# Swapping side chains in a nanobody against a Kp4 domain protein

The target is a killer toxin Kp4 domain-containing protein from Aspergillaceae: MKSIAFLLLAVPLSLADNCRPNIQYCGYNLLKRGNYYAQINDALRDANQPTDETHVDQGLFWCTGGANGEITFISFCQSGCHDGGTGRSDWCN

The starting nanobody, numbered sequentially along its chain: QVQLQESGGGLVQAGGSLRLSCAVSGITIGNINLYWYRQAPGKQRELVAIIVDNGRTIYADSAKGRFTISRDNTKNTVYLQMDNLKPEDTAVYYCNAMRGPENYWGQGTQVTVSS

A model of the two together, with the target as the first chain:
Amino acid sequence: MKSIAFLLLAVPLSLADNCRPNIQYCGYNLLKRGNYYAQINDALRDANQPTDETHVDQGLFWCTGGANGEITFISFCQSGCHDGGTGRSDWCN
Amino acid sequence: QVQLQESGGGLVQAGGSLRLSCAVSGITIGNINLYWYRQAPGKQRELVAIIVDNGRTIYADSAKGRFTISRDNTKNTVYLQMDNLKPEDTAVYYCNAMRGPENYWGQGTQVTVSS
Repeated sequence: MKSIAFLLLAVPLSLADNCRPNIQYCGYNLLKRGNYYAQINDALRDANQPTDETHVDQGLFWCTGGANGEITFISFCQSGCHDGGTGRSDWCN
Repeated sequence: QVQLQESGGGLVQAGGSLRLSCAVSGITIGNINLYWYRQAPGKQRELVAIIVDNGRTIYADSAKGRFTISRDNTKNTVYLQMDNLKPEDTAVYYCNAMRGPENYWGQGTQVTVSS
């Protein structure tokens, strides 16, 4: 058993921070935020997109905000995906 | 400048249908992502549907199978066809257009579904 019981108040270290609902994210920003690699790959596959590193990083995803911070693929940013800053949506260049 | 104007809302009985329109002026809609959101009283605004610039559509779980987003590039208008309406669909419906950092919202149209 992990020592979580002793640190209930001191261990808010989440393995994944959920995306903010109704915000668009570059894949690389989702990866910084939490454990999104599997979800990004699933979203790309569901949209019949390649799952290589470029598509993972430079894809644009919409945060639906479900219980697990679910995302949906919007588009691949051929000219790169732009970080819109904290609290703002990202976009394709 | 850019304006989004929703219309087509109203009062409808459960099981009925409505078609919302969002007329867009000031930008061309054929190569941007377009969204329908809704907000019920006391709730956060939530996504209903997206039409991506390439024409692919995405739906919230609450809308799948009942709602259809579409667009008419010649009229510069995006639509939301809502079928089999339920009282839970009662909300103000907003259209939204994003073009890079530009984020435009309409004023909304009220949809009320009576039992």

Every structure and binding effect described here is predicted by computation, not measured.

## 1. V52L

The V52L swap in the binder's CDR2 is strongly disfavored by the calculation. V52 rests against the target's I74, whereas the leucine mutant cannot be placed reliably on the target. Both side chains are hydrophobic, so the trouble may be leucine's extra length or different branching.

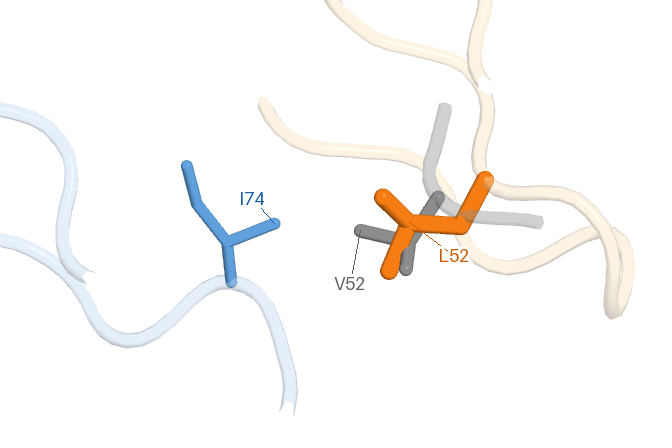
V52L beside target I74, with the old side chain gray, the new one orange and target residues blue. These views use one predicted model apiece and draw its polar contacts as dashes; only those that persist from model to model count as bonds in the text.

## 2. N33L, I58W and M98Q

The calculation strongly disfavors this mutant, which changes CDR1, CDR2 and CDR3 respectively. In the starting design, I58 lies against target I74, N33 grazes I74, and M98 brushes target Q24 and S89. Afterward, no convincing binding arrangement emerges. Tryptophan may crowd the site, but the three swaps cannot be judged separately.

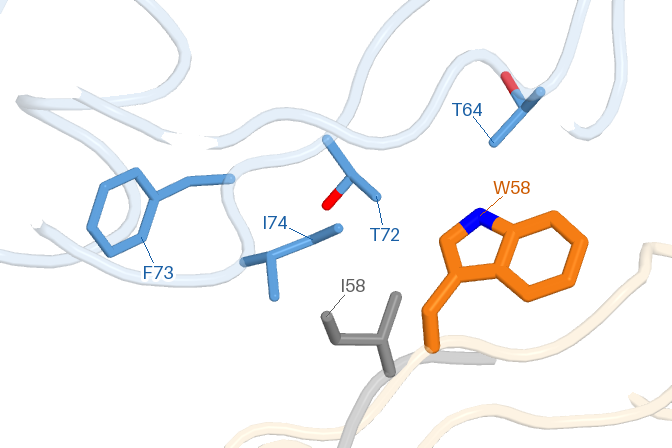
I58W with target T64, T72, F73 and I74.

## 3. Y35I, R56Y and P101A

Together these swaps are heavily disfavored. Y35 in CDR1 hydrogen-bonds to target Q24 and leans on it. R56 in CDR2 hydrogen-bonds to the backbone of target F73 and I74 and lies against F73, while P101 in CDR3 meets target W91. The mutant alters all these contact points, and its position becomes uncertain.

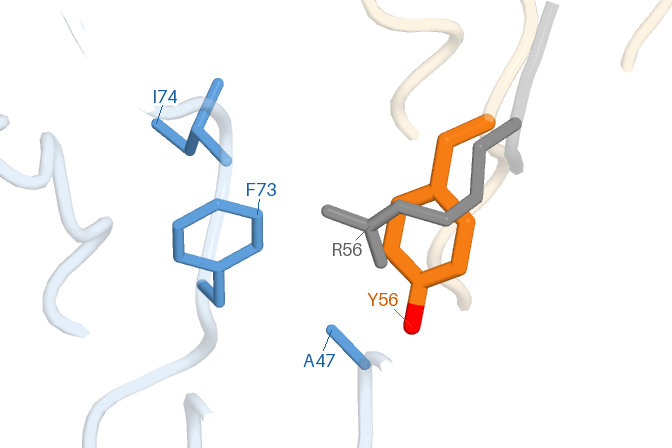
R56Y, laid onto the earlier design's pose, with target A47, F73 and I74.

## 4. I50Q, V52A and R56M

This trio of CDR2 swaps is also strongly disfavored, and it yields no dependable pose. Glutamine puts a polar group where I50 meets target W62, alanine offers less surface to target I74, and methionine cannot donate R56's hydrogen bonds. Any of these could contribute.

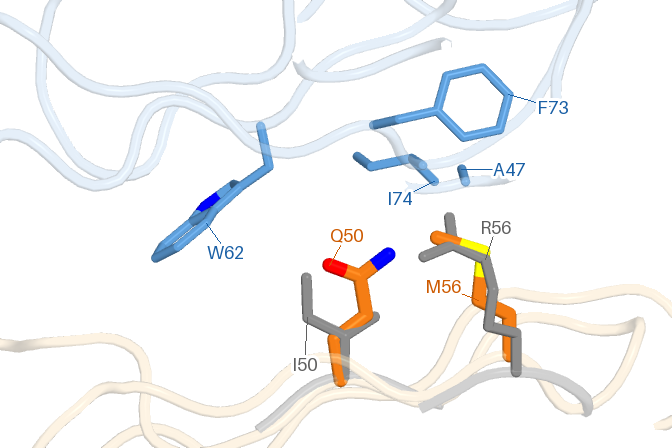
I50Q and R56M, laid onto the earlier design's pose, with target A47, W62, F73 and I74.

## 5. R56E

R56E by itself is sharply disfavored, leaving the complex poorly defined. Arginine can donate hydrogen bonds to backbone carbonyls, such as those of target F73 and I74, whereas glutamate is an acceptor. Neither tyrosine nor methionine reproduces arginine's donor group either, which suggests that it helps anchor CDR2.

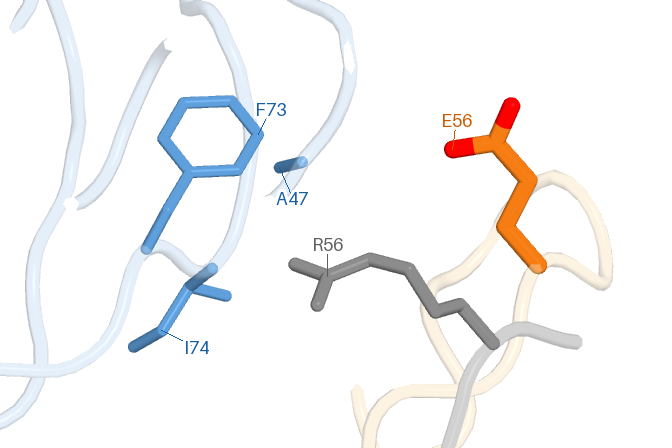
R56E with target A47, F73 and I74.

## 6. Y35N

The calculation favors Y35N, and this mutant replaces the start as the best design so far. Asparagine keeps the hydrogen bond to target Q24 without the ring's packing. Elsewhere, binder N33 gains a hydrogen bond to target S75, framework A60 meets target W62, and M98 takes over from P101 against target W91. The smaller side chain plausibly lets the surfaces settle together differently.

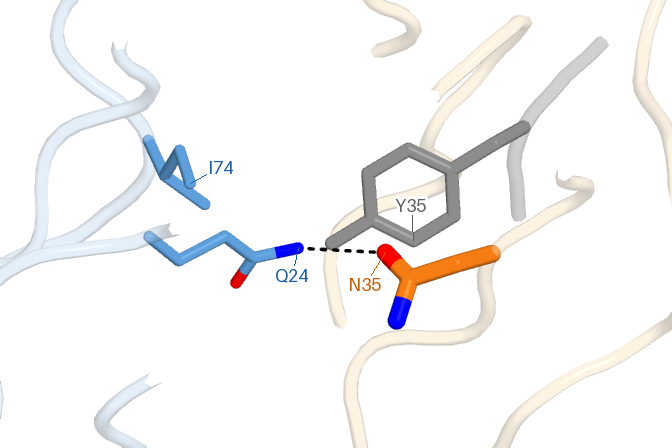
Y35N with target Q24 and I74.

## 7. M98L

Made on the Y35N design, M98L is disfavored. Methionine lies against both S89 and W91 of the target, but leucine holds only S89. P101 returns to W91 and some backbone hydrogen bonds form, while those from binder N33 to target S75 and from G100's backbone to W91 disappear. In this version of CDR3, leucine seems to fit less well.

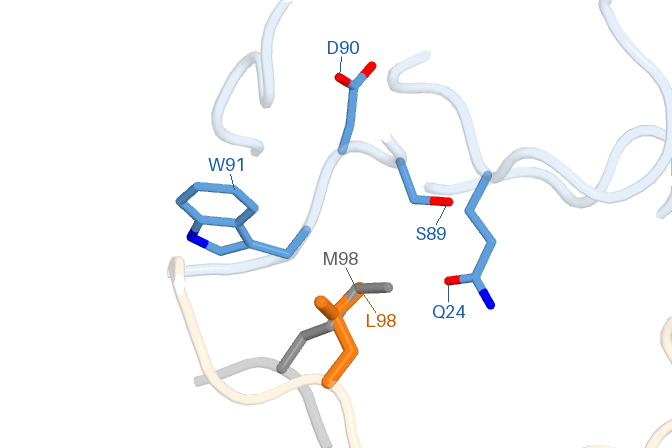
M98L with target Q24, S89, D90 and W91.

## 8. N103D

N103D, in CDR3, is favored by the calculation. Asparagine makes no lasting contact with the target, whereas aspartate forms a salt bridge with target R88. The two side chains are nearly the same size, so the added negative charge is the likely benefit. The best design so far now carries Y35N and N103D.

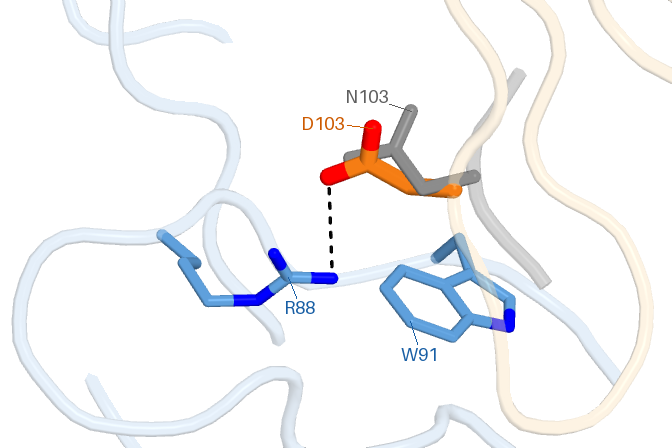
N103D with target R88 and W91.

## 9. E102D

Shortening this CDR3 acid with E102D is strongly disfavored. Glutamate skims target W91, and aspartate finds no stable partner. The binder gains contacts through R45, R56 and P101 but loses the hydrogen bonds from N33 to target S75 and from G100 to W91. These exchanges do not readily explain so large a setback.

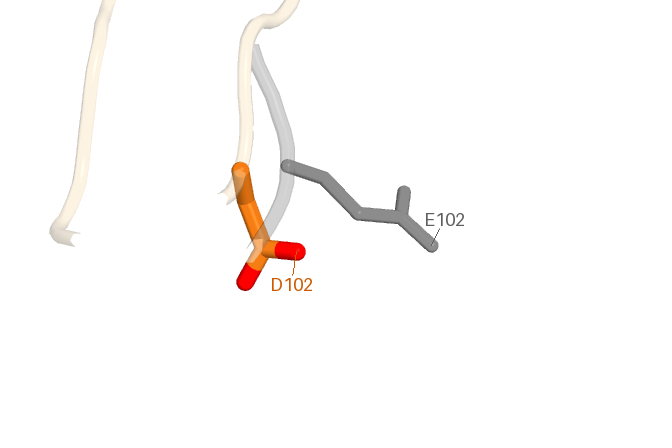
Close-up of E102D, with the old binder laid onto the new pose.

## 10. R99G

The calculation strongly disfavors R99G in CDR3. Arginine has no persistent target contact, and glycine only grazes target W91. The losses come elsewhere: binder N33 and N35 give up their hydrogen bonds to S75 and Q24, and M98 no longer rests on W91. Glycine's backbone freedom may change how the loop sits.

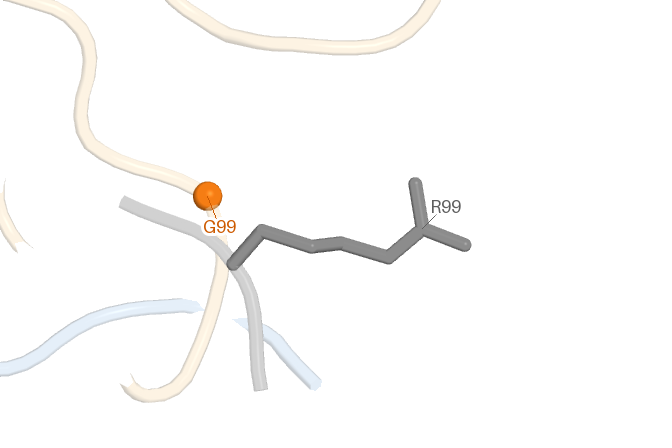
Close-up of R99G.

## 11. N33D

N33D in CDR1 is heavily disfavored. Asparagine hydrogen-bonds to target S75, but with aspartate the binder has no well-defined placement. This swap removes a hydrogen-bond donor and adds a charge that may be costly to bury. The chemical change that suits position 103 evidently does not transfer here.

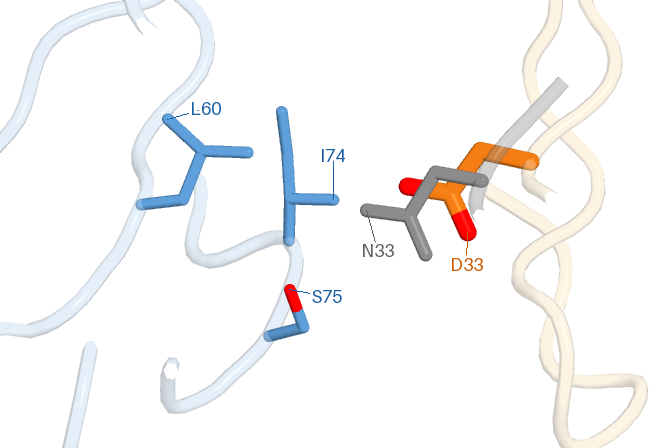
N33D with target L60, I74 and S75.

## 12. T28I, M98L and E102D

This combination is disfavored by the calculation. Position 28, in CDR1, makes no lasting target contact with either side chain. L98 only brushes target Q24, S89, D90 and W91, replacing methionine's firmer contact with S89 and W91, and D102 has no partner. The setback is milder than with E102D alone, suggesting that the effects do not simply add.

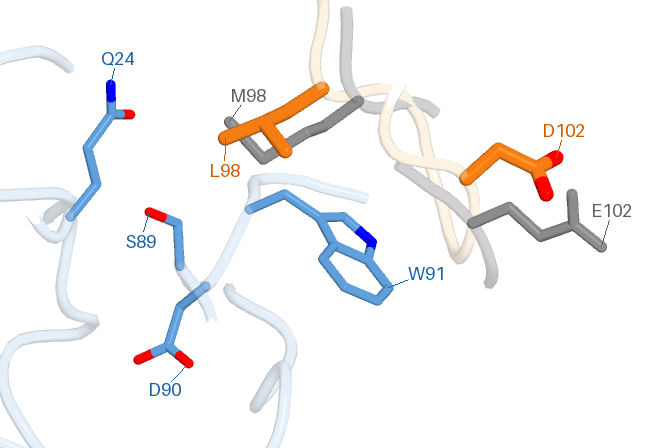
M98L and E102D with target Q24, S89, D90 and W91.

## 13. P101D

The P101D mutant is strongly disfavored and lacks a trustworthy pose. Proline makes only glancing contact with target W91 at this stage, but its ring restricts the backbone and may help shape CDR3. Adding an acid to the loop that faces target R88 is not sufficient in itself.

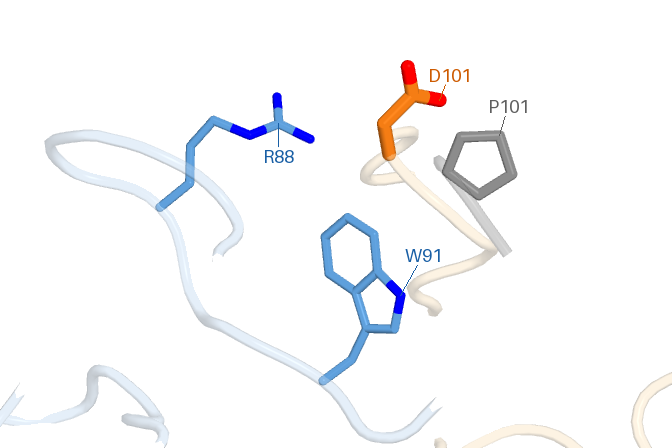
P101D with target R88 and W91.

## 14. I58T, E102S and D103Q

The calculation weighs heavily against these swaps, and the binder's placement becomes unclear. I58 sits against target W62 and I74, where threonine offers less hydrophobic surface. Glutamine cannot keep D103's salt bridge to target R88, and serine removes the neighboring acid, which skims W91. Their separate costs are unknown.

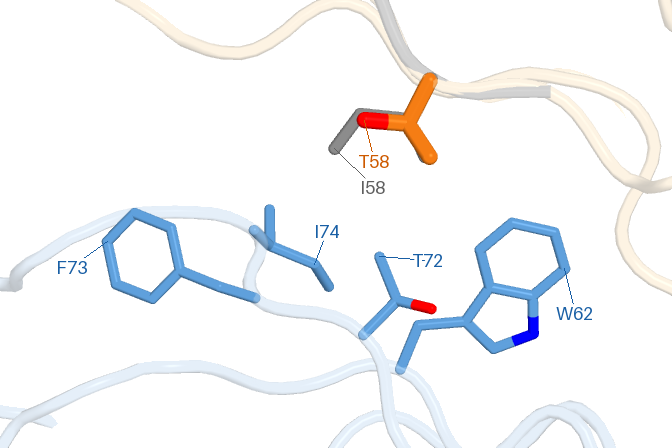
I58T, laid onto the earlier design's pose, with target W62, T72, F73 and I74.

## 15. N35S

Shrinking position 35 further with N35S is strongly disfavored. Serine loses the hydrogen bond to target Q24, probably because it is too short. Binder N33 also lets go of target S75, and P101 replaces M98 and G100 at target W91. Small size alone therefore does not seem to account for asparagine's advantage.

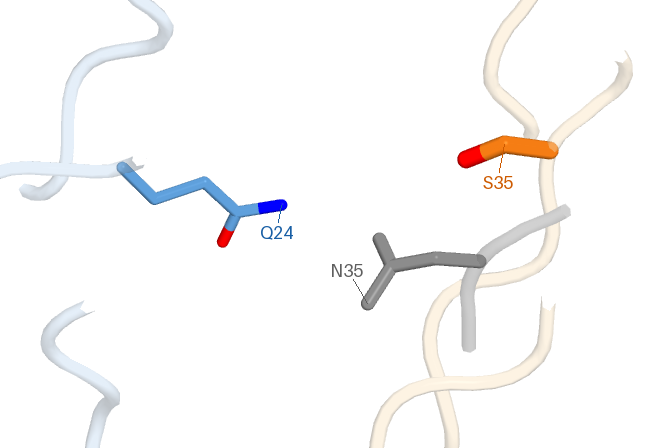
N35S with target Q24.

## 16. M98E

M98E is sharply disfavored by the calculation, with no reliable complex predicted. Methionine lies against target S89 and W91. Glutamate would bring a negative charge to that tryptophan surface, close to the target's acidic D90, so the position appears to need a nonpolar side chain.

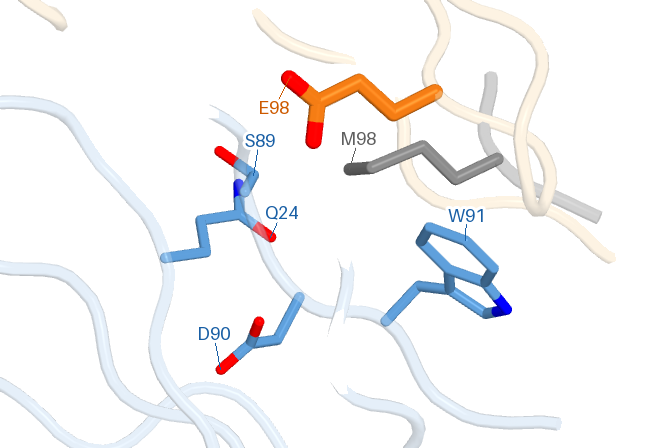
M98E with target Q24, S89, D90 and W91.

## 17. N35Y

Restoring the original tyrosine with N35Y is disfavored, though less severely than serine. Tyrosine hydrogen-bonds to target Q24 and presses against it, and the binder regains contacts through R45 and P101. However, N33 loses target S75, and M98 and G100 lose W91. Asparagine appears long enough to reach Q24 yet compact enough to allow the neighboring contacts.

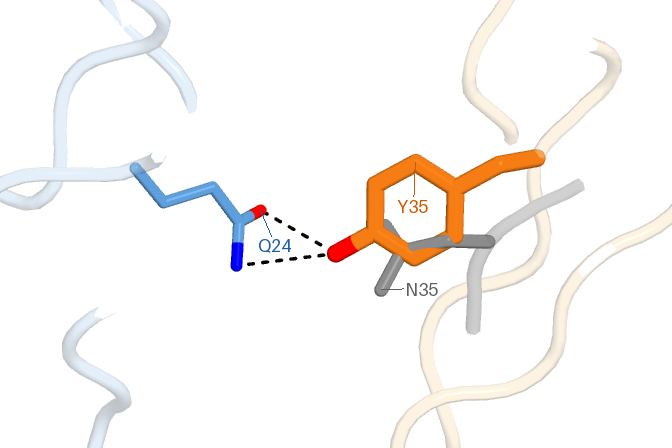
N35Y with target Q24.

## 18. M98L, R99G and E102D

Made together on the Y35N and N103D design, these CDR3 swaps are favored by the calculation and are kept. L98 retains methionine's contact with target S89 and W91, G99 lightly touches W91 and C92, and D102 now forms a salt bridge with R88. Framework Y37 gains a hydrogen bond to the backbone of target N22, although the bonds from N33 to S75 and from G100 to W91 are lost.

Each swap is disfavored when tried alone, as is the M98L and E102D pair alongside T28I. Glycine may let the loop adopt a shape that suits both leucine and aspartate, but the gain belongs to the combination.

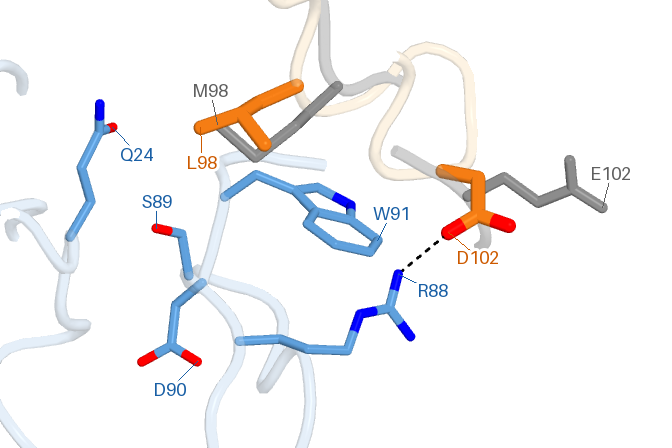
M98L and E102D with target Q24, R88, S89, D90 and W91.

## The resulting design

The best design overall carries Y35N, M98L, R99G, E102D and N103D. The calculation strongly favors it over the start and predicts its interface with confidence.

Its sequence is: QVQLQESGGGLVQAGGSLRLSCAVSGITIGNINLNWYRQAPGKQRELVAIIVDNGRTIYADSAKGRFTISRDNTKNTVYLQMDNLKPEDTAVYYCNALGGPDDYWGQGTQVTVSS

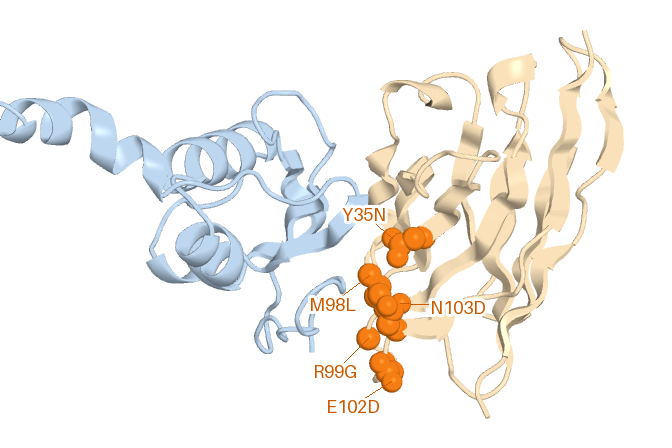
The whole final complex, with the target pale blue, the binder pale orange and side chains that differ from the start as orange spheres.

## What this target wants from a binder

On the target's strands, the predictions favor hydrophobic cover for W62 and I74. Binder I50 and I58 meet both residues, and framework L47 and A60 add to the contact with W62. Valine is preferred to leucine at 52. Polar contacts surround this patch: arginine at 56 bonds to the backbone of target F73 and I74, Y37 and L47 hydrogen-bond with N22, and a compact asparagine at 35 reaches Q24.

At the target's loop, the predictions favor a nonpolar side chain at binder position 98 against S89 and W91, and aspartates at 102 and 103 facing R88. D103 helps as a single swap, whereas L98, G99 and D102 are favored only as a set.

The predictions argue against acids at binder positions 33, 56, 98 and 101, and against serine or tyrosine in place of N35. Every mutant that alters 50, 52, 56 or 58 is strongly disfavored, although several carry other swaps too. The calculation thus favors preserving CDR2 and treating neighboring CDR3 residues as a unit.